Designing a nanobody against a RelE/ParE family toxin

The target is a type II toxin-antitoxin system RelE/ParE family toxin from Actinomycetes, or possibly one domain of it, with this sequence: MRDYQTVLTAAALRSLRSVPPRVAEPLVAFIFGSLADAPRRRGKPLQRELEGRWSARRGDYRIVYRLDEDTKTMCLLKIDHRADMYRPR

The starting nanobody, numbered sequentially along its chain, is: EVQLLESGGGLVQPGGSLRLSCAASGRTFSITQMAWFRQAPGKERELVSEITLFDVTQYADSVKGRFTISRDNSKNTLYLQMNSLKPEDTAVYYCNAVALINDDTYAYWGQGTLVTVSS

Structure prediction before any mutation:
Amino acid sequence: MRDYQTVLTAAALRSLRSVPPRVAEPLVAFIFGSLADAPRRRGKPLQRELEGRWSARRGDYRIVYRLDEDTKTMCLLKIDHRADMYRPR
Amino acid sequence: EVQLLESGGGLVQPGGSLRLSCAASGRTFSITQMAWFRQAPGKERELVSEITLFDVTQYADSVKGRFTISRDNSKNTLYLQMNSLKPEDTAVYYCNAVALINDDTYAYWGQGTLVTVSS
Repeated sequence: MRDYQTVLTAAALRSLRSVPPRVAEPLVAFIFGSLADAPRRRGKPLQRELEGRWSARRGDYRIVYRLDEDTKTMCLLKIDHRADMYRPR
Repeated sequence: EVQLLESGGGLVQPGGSLRLSCAASGRTFSITQMAWFRQAPGKERELVSEITLFDVTQYADSVKGRFTISRDNSKNTLYLQMNSLKPEDTAVYYCNAVALINDDTYAYWGQGTLVTVSS
């Protein structure tokens, strides 16, 4: 049973639009499917100044999100390519 | 803003079919995803199906193979084709849309349409 509805931020949408469609489609399917089904199990909590946020990996991409338990929402904050993970935003 | 209006609910016998519609109006170009939720009496609202970017669709396990989500962008209308209906599908069905407006994310809900599956 799916616990969370996934929603996008403007930054996450821009990230998805900047990747080739053949990569973006399976990534979206993972995010809205398997990840949304179990975001705590399939991701890892981030620490320090990023506390309250989560990260999951699919291929060469990292998905950063937060969970809102009151609304049962997984909010996608950004999607980074592995090589660009530390680039300032 | 986005306004959503559902229709197509009703009383149907087990094994029957219904097609729900959700007409979207307002800032529809800002919509990034749409979904159907349902809520049966005494239960939490649950995601039934959603359609997202690239027309990627998702379904609750309980409806896979029986329900089909689709949309007609020329009419700004979301559909849910419900086949092989069971009594446990009885619920109020809600249309949901998520939109990005001025870099903020907003969720919009319809008023709901009742589906009753009973002999």

Every structure and every effect on binding described here comes from computation, with no experiment behind it.

What does the swap Q58N, in the binder's CDR2, do to the starting design? Predicted affinity stays about the same. Gln58 packs against the target's Arg2 and Phe32. The shorter Asn58 still touches Arg2, but trades the packing on Phe32 for a hydrogen bond to that residue's backbone. The exchange appears to be an even one, and the starting design remains the running best.

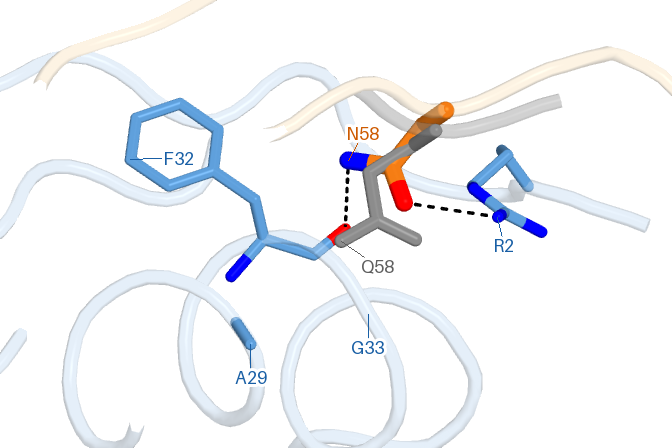
Q58N is shown near the target's Arg2 and Phe32, with the old side chain gray, the new one orange and target residues blue. These views use one predicted model apiece and draw its polar contacts as dashes; some don't hold up in repeat predictions, and the text doesn't count them.

How does the binder respond to E50M, also in CDR2? It is predicted to bind more weakly. Glu50 forms a salt bridge with Arg2, in a loop of the target, whereas the methionine variant cannot be placed with confidence. Methionine is long but uncharged, so the missing partner for the arginine is the likely cause. Glu50 stays.

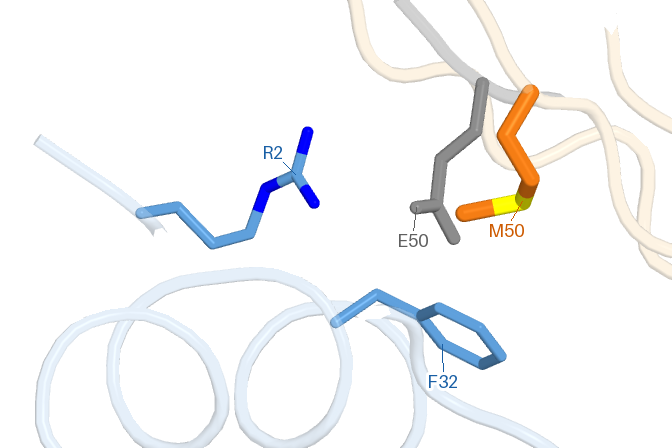
E50M is shown with the target's Arg2 and Phe32.

What about L100F, in CDR3? Predicted affinity decreases. Leu100 rests on the target's Thr9, Ala10 and Leu13, where a loop runs into a helix. With phenylalanine, no reliable arrangement of the complex emerges. Both side chains are hydrophobic, which suggests a problem of shape: a broad, rigid ring may not fit here. The swap is dropped.

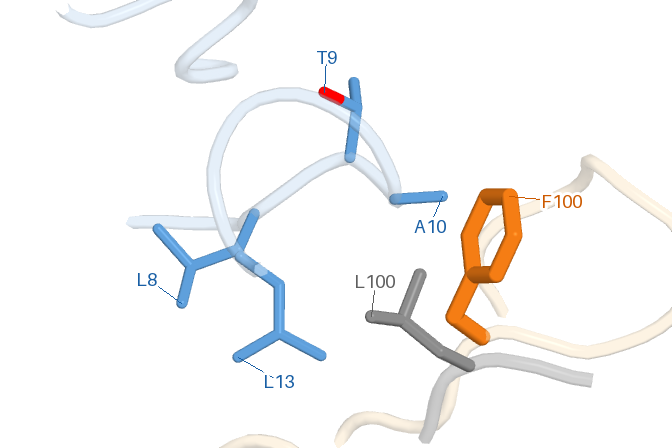
L100F is shown beside the target's Thr9, Ala10 and Leu13.

Back in CDR2, what follows from F54L? This variant is predicted to bind more weakly. Phe54 lies against Ala24, Glu25 and Val28 on another target helix, while the leucine variant's position is uncertain. Leucine keeps the nonpolar character, but probably covers that surface less well than a flat ring. The running best is unchanged.

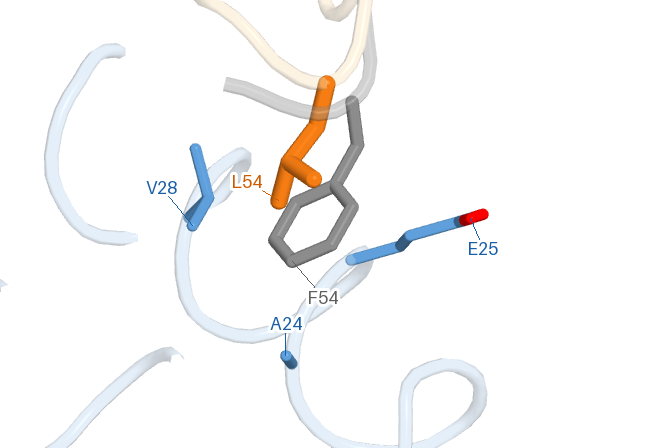
F54L is shown near the target's Ala24, Glu25 and Val28, with the variant laid onto the earlier design's pose.

Does D103A, in CDR3, make a difference? Hardly any, as predicted affinity holds about level. Asp103 packs on the target's Ala10, and Ala103 has no lasting contact with the target. Neither the aspartate's charge nor its packing seems to contribute much, and the swap is not kept.

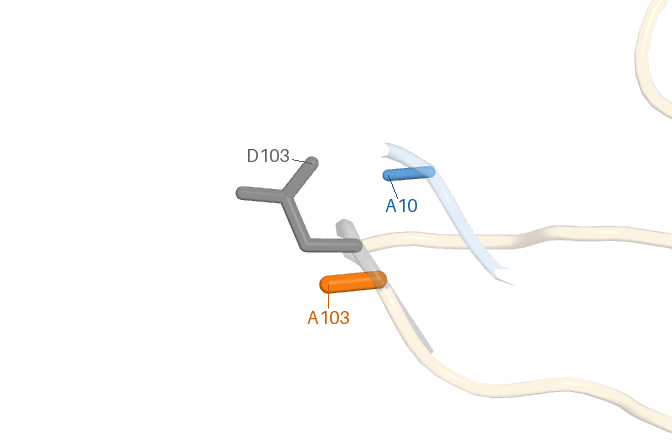
D103A is shown next to the target's Ala10.

Where does T32D, in CDR1, lead? To a decrease in predicted affinity. The binder's Thr32 only grazes the target's Leu8 and Leu13, yet the aspartate variant has no dependable binding mode. So light a contact does not explain the loss by itself, though a charge beside these leucines may be costly to shield from water. Thr32 is retained.

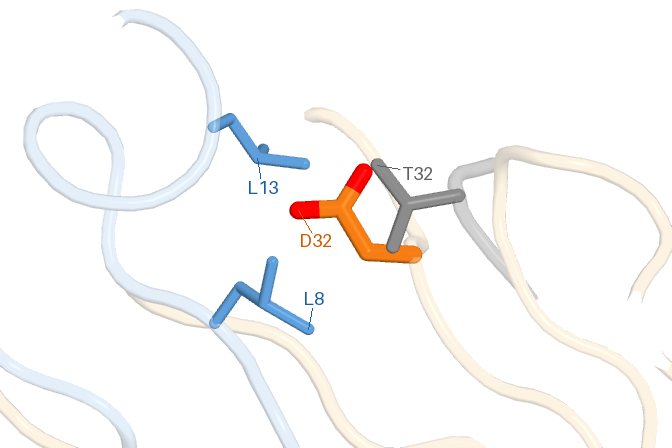
T32D is shown with the target's Leu8 and Leu13.

What happens with D103E? The design is predicted to bind more tightly. Where Asp103 packs on Ala10, Glu103 forms a salt bridge with Arg14, further along the same target helix. The charge is unchanged, so the extra methylene group probably supplies the reach. That also fits the alanine result, since removing an acid that has no partner should cost little. This design becomes the running best.

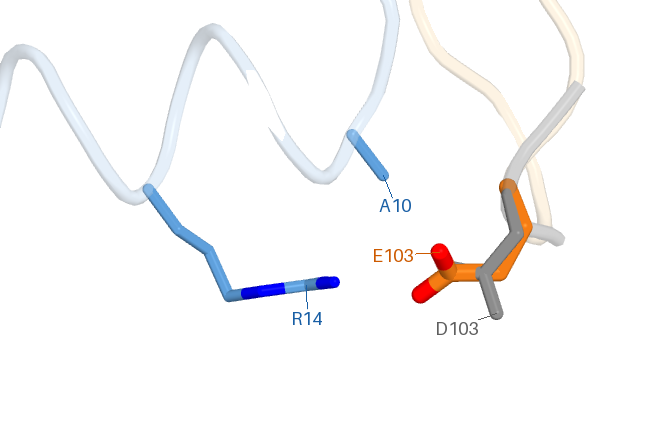
D103E is shown with the target's Ala10 and Arg14.

With Glu103 in place, how does F54V fare? Predicted affinity decreases sharply. The phenylalanine packs on the target's Ala24, Glu25 and Val28, but with valine the model settles on no convincing complex. Valine is smaller even than leucine, and the two results together suggest that this position needs a broad surface as well as hydrophobicity. Phe54 stays.

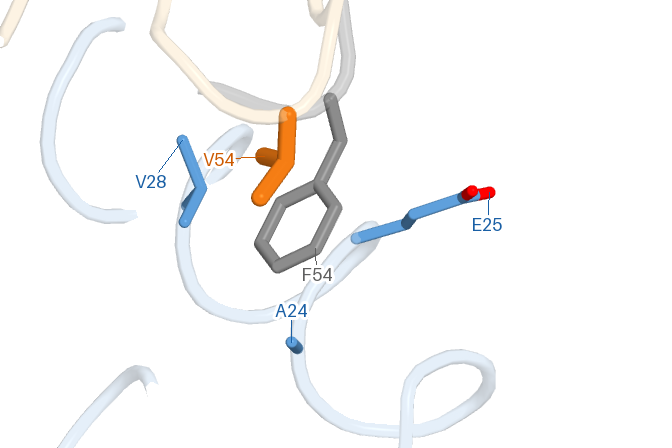
F54V is shown by the target's Ala24, Glu25 and Val28.

And what does Q58N do on the Glu103 background? Once again, predicted affinity is essentially unchanged. Gln58 packs on the target's Phe32, while Asn58 hydrogen bonds to its backbone. A new hydrogen bond need not be a net gain, because its partners give up bonds to water and, here, packing is lost too. The running best keeps glutamine.

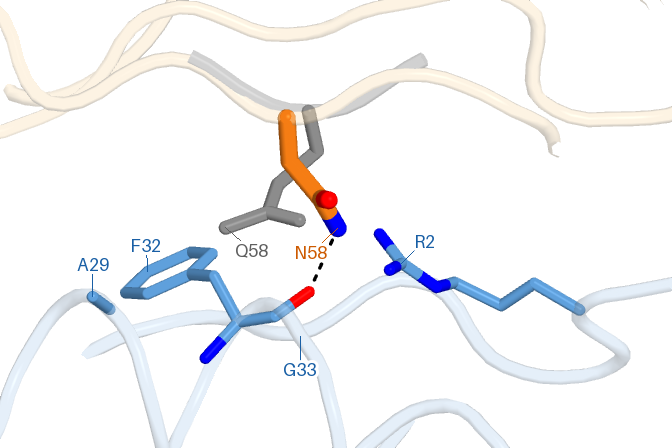
Q58N is shown again among the target's Arg2, Ala29, Phe32 and Gly33.

What is the effect of Q33M, in CDR1? The variant is predicted to bind much more weakly. Gln33 hydrogen bonds to the backbone of Thr6, in a target strand, and also packs on the target's Phe32. The methionine variant cannot be positioned reliably. Methionine could offer similar packing but has no amide, so the hydrogen bond is probably what is missed. The swap is discarded.

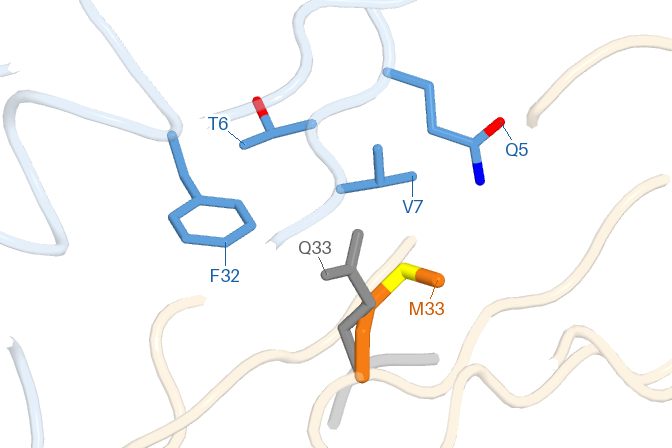
Q33M is shown with the target's Thr6 and Phe32.

Leucine and isoleucine are isomers, so what does L100I do? Predicted affinity increases greatly. Ile100 keeps the leucine's contacts with the target's Thr9, Ala10 and Leu13, and adds Leu8. Elsewhere, the binder's Leu53 now packs on Val28, and Glu103 on Ala10. Isoleucine branches closer to the backbone, which may suit this spot and let the neighboring loops settle against the target. The swap joins Glu103 in the running best.

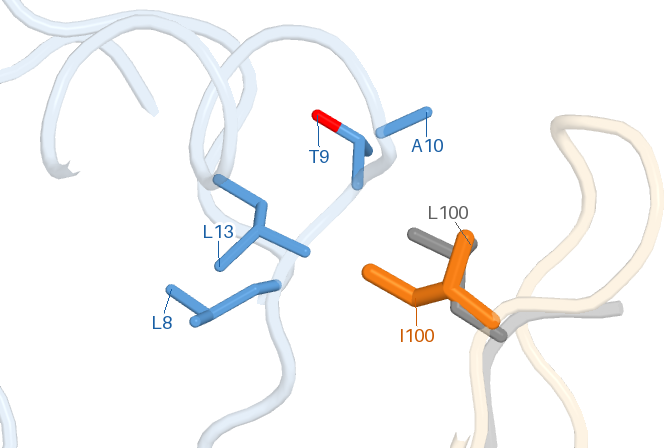
L100I is shown against the target's Leu8, Thr9, Ala10 and Leu13.

What comes of a step combining T52V and V56I in CDR2 with D104V in CDR3? The result is predicted to bind more tightly. Val52 packs on the target's Phe32, as threonine did, and Ile56 takes over valine's contacts with Val28 and Ala29. Position 104 makes no steady target contact before or after. Meanwhile the binder's Glu50 loses packing on Phe32, and Ile100 on Thr9.

These contacts do not account for the gain. A methyl in place of a hydroxyl at 52 and an added carbon at 56 could both suit this nonpolar helix face, but no swap can be credited separately. All three pass into the running best.

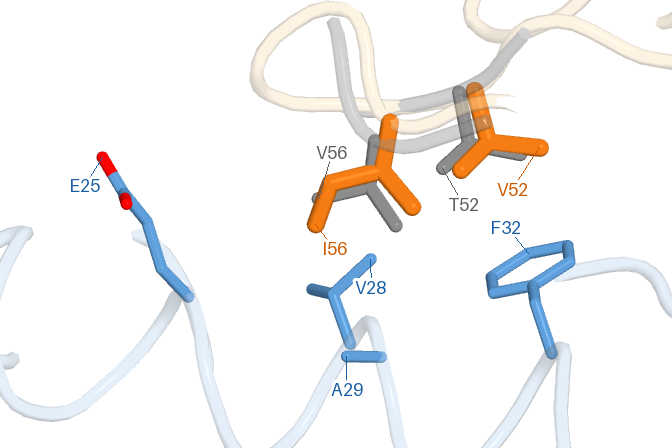
V56I and T52V are shown near the target's Val28, Ala29 and Phe32.

How about V98I, in CDR3? Predicted affinity barely moves. Valine and isoleucine both pack on Val7 in the target's strand, and the binder's Ile100 regains its contact with Thr9. There seems to be room for the added carbon but little reward for it, so Val98 remains.

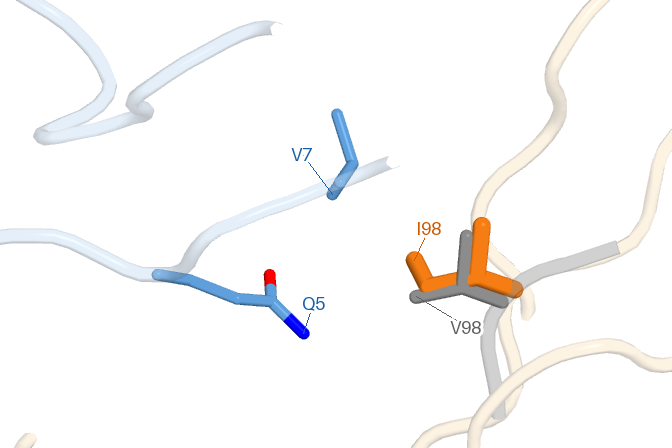
V98I is shown beside the target's Gln5 and Val7.

What do F54W, I56V and T105I do together? This combination is predicted to bind more weakly. Trp54 keeps the target's Ala24, Glu25 and Val28, but touches Leu16 instead of Pro21, which Phe54 reaches in the running best. Val56 has the same partners as Ile56. In CDR3, Thr105 packs on Val7 and hydrogen bonds to the backbone of Leu8, whereas Ile105 gives up both and packs on Thr9.

Other contacts shift too. The binder's Glu50 picks up Phe32, Gln58 bonds to the backbone of Ala29, and Ile100 exchanges Leu13 for Thr9, while Leu53 leaves Val28 and Glu103 leaves Ala10. Losing the threonine's hydrogen bond is a plausible cost, but the blame cannot be assigned to one swap. None is kept.

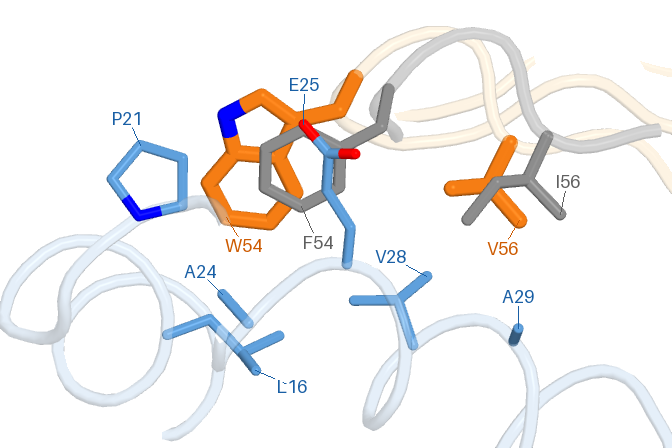
F54W and I56V are shown with the target's Leu16, Pro21, Ala24, Glu25, Val28 and Ala29.

How does the running best take F54D? Predicted affinity decreases steeply. Phe54 covers the target's Pro21, Ala24, Glu25 and Val28, while Asp54 holds no steady contact. The binder's Leu47 also loses Arg2 and Leu53 loses Val28, although Ile100 gains Thr9. Like leucine and valine, aspartate probably offers too little surface, and its charge may also be repelled by Glu25. The phenylalanine stays.

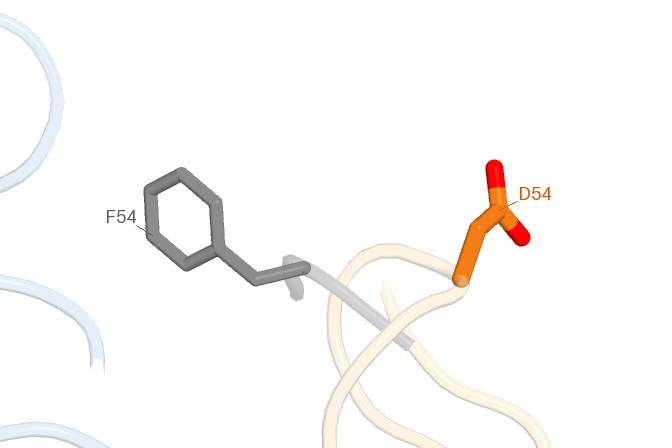
F54D is shown with the old binder laid onto the new pose, and no target residue is close enough to be drawn.

What results from E50D, F54Y and V98I in one step? The design is predicted to bind about as tightly as the running best. Asp50 preserves the salt bridge with the target's Arg2, Tyr54 covers the same residues as phenylalanine, and Ile98 still packs on Val7. The binder's Gln58 gains packing on Arg2, while Thr105 loses it on Val7. Each swap conserves its key feature, whether acid, ring or branched hydrocarbon, which may explain the tolerance, though opposing effects could be cancelling. The running best stands.

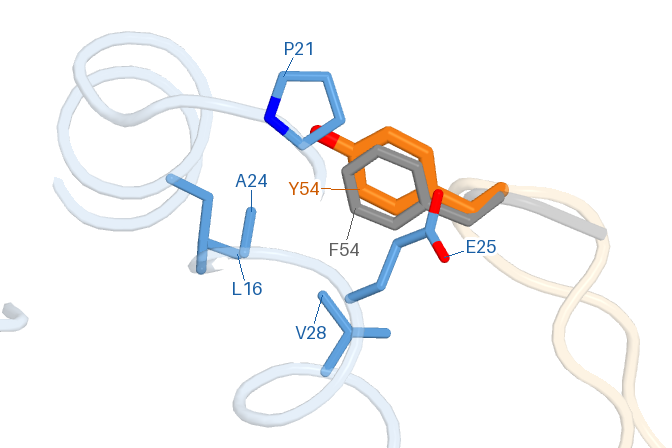
F54Y is shown against the target's Pro21, Ala24, Glu25 and Val28.

What happens when L53N, F54W and I100F are combined? The variant is predicted to bind far more weakly. In the running best, Leu53 packs on the target's Leu8, Leu13 and Val28, Phe54 on the helix from Pro21 to Val28, and Ile100 on Ala10 and Leu13. The variant yields no trustworthy structure of the complex. A polar asparagine may sit poorly among nonpolar residues, and phenylalanine at 100 has already lowered predicted affinity alone, but this step cannot separate the causes. All three are dropped.

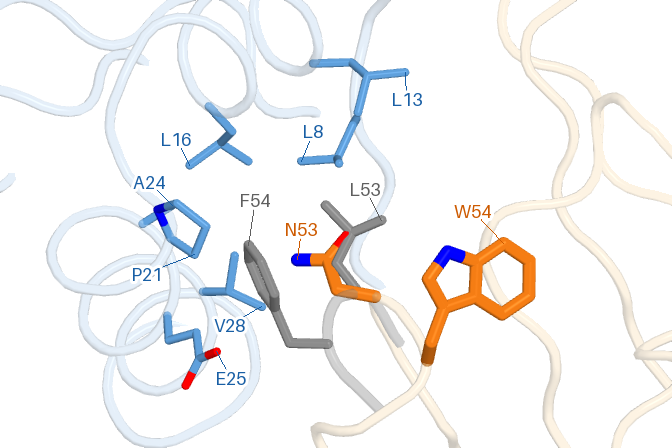
L53N and F54W are shown near the target's Leu8, Leu13, Pro21 and Val28, with the variant laid onto the earlier design's pose.

What does I56P do in CDR2? It brings a large decrease in predicted affinity. Ile56 packs on the target's Val28 and Ala29, and the proline variant's placement is doubtful. Proline restricts the backbone and lacks an amide hydrogen, so it may distort the loop that also carries Leu53 and Phe54. Ile56 is kept.

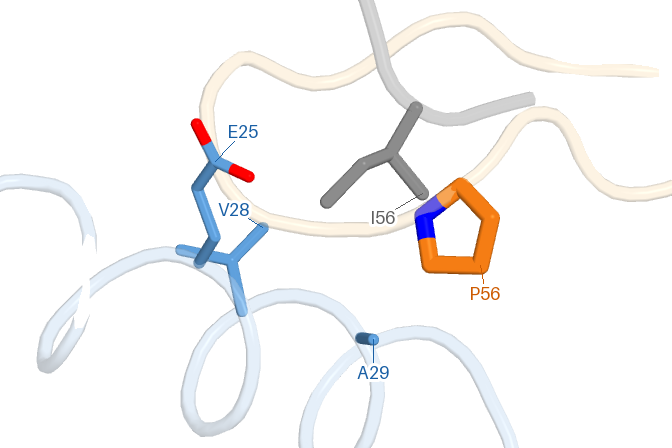
I56P is shown near the target's Val28 and Ala29, with the variant laid onto the earlier design's pose.

The best design overall carries T52V, V56I, L100I, D103E and D104V. It is predicted to bind much more tightly than the start, with a confidently modelled interface, and its sequence is: EVQLLESGGGLVQPGGSLRLSCAASGRTFSITQMAWFRQAPGKERELVSEIVLFDITQYADSVKGRFTISRDNSKNTLYLQMNSLKPEDTAVYYCNAVAIINEVTYAYWGQGTLVTVSS

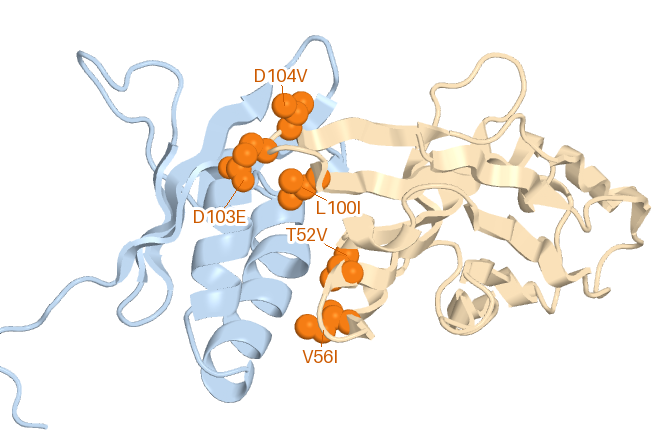
The whole final complex is shown with the target pale blue, the binder pale orange and the side chains that differ from the start as orange spheres.

So what does this target want from a binder? The predictions favor well-fitted nonpolar side chains on its helices. That means a ring at binder position 54 over Pro21, Ala24, Glu25 and Val28, either phenylalanine or perhaps tyrosine, and isoleucine at 100 against Ala10 and Leu13. The binder's Val52, Leu53 and Ile56 complete this surface, although the separate contributions of these side chains are unresolved.

Around that packing, the predictions favor specific polar partners: an acid at 50 for the target's Arg2, glutamate at 103 for Arg14, and glutamine at 33 for the backbone of Thr6. The modelled strand contacts also include hydrogen bonds from the binder's Thr105 to the backbone of Leu8 and from Asn96 to Gln5, the latter never varied. There is latitude for glutamine or asparagine at 58, and for valine or isoleucine at 98.

The predictions argue against smaller or acidic residues at 54, phenylalanine at 100, aspartate at 32, proline at 56, and methionine in place of the polar partners at 33 and 50.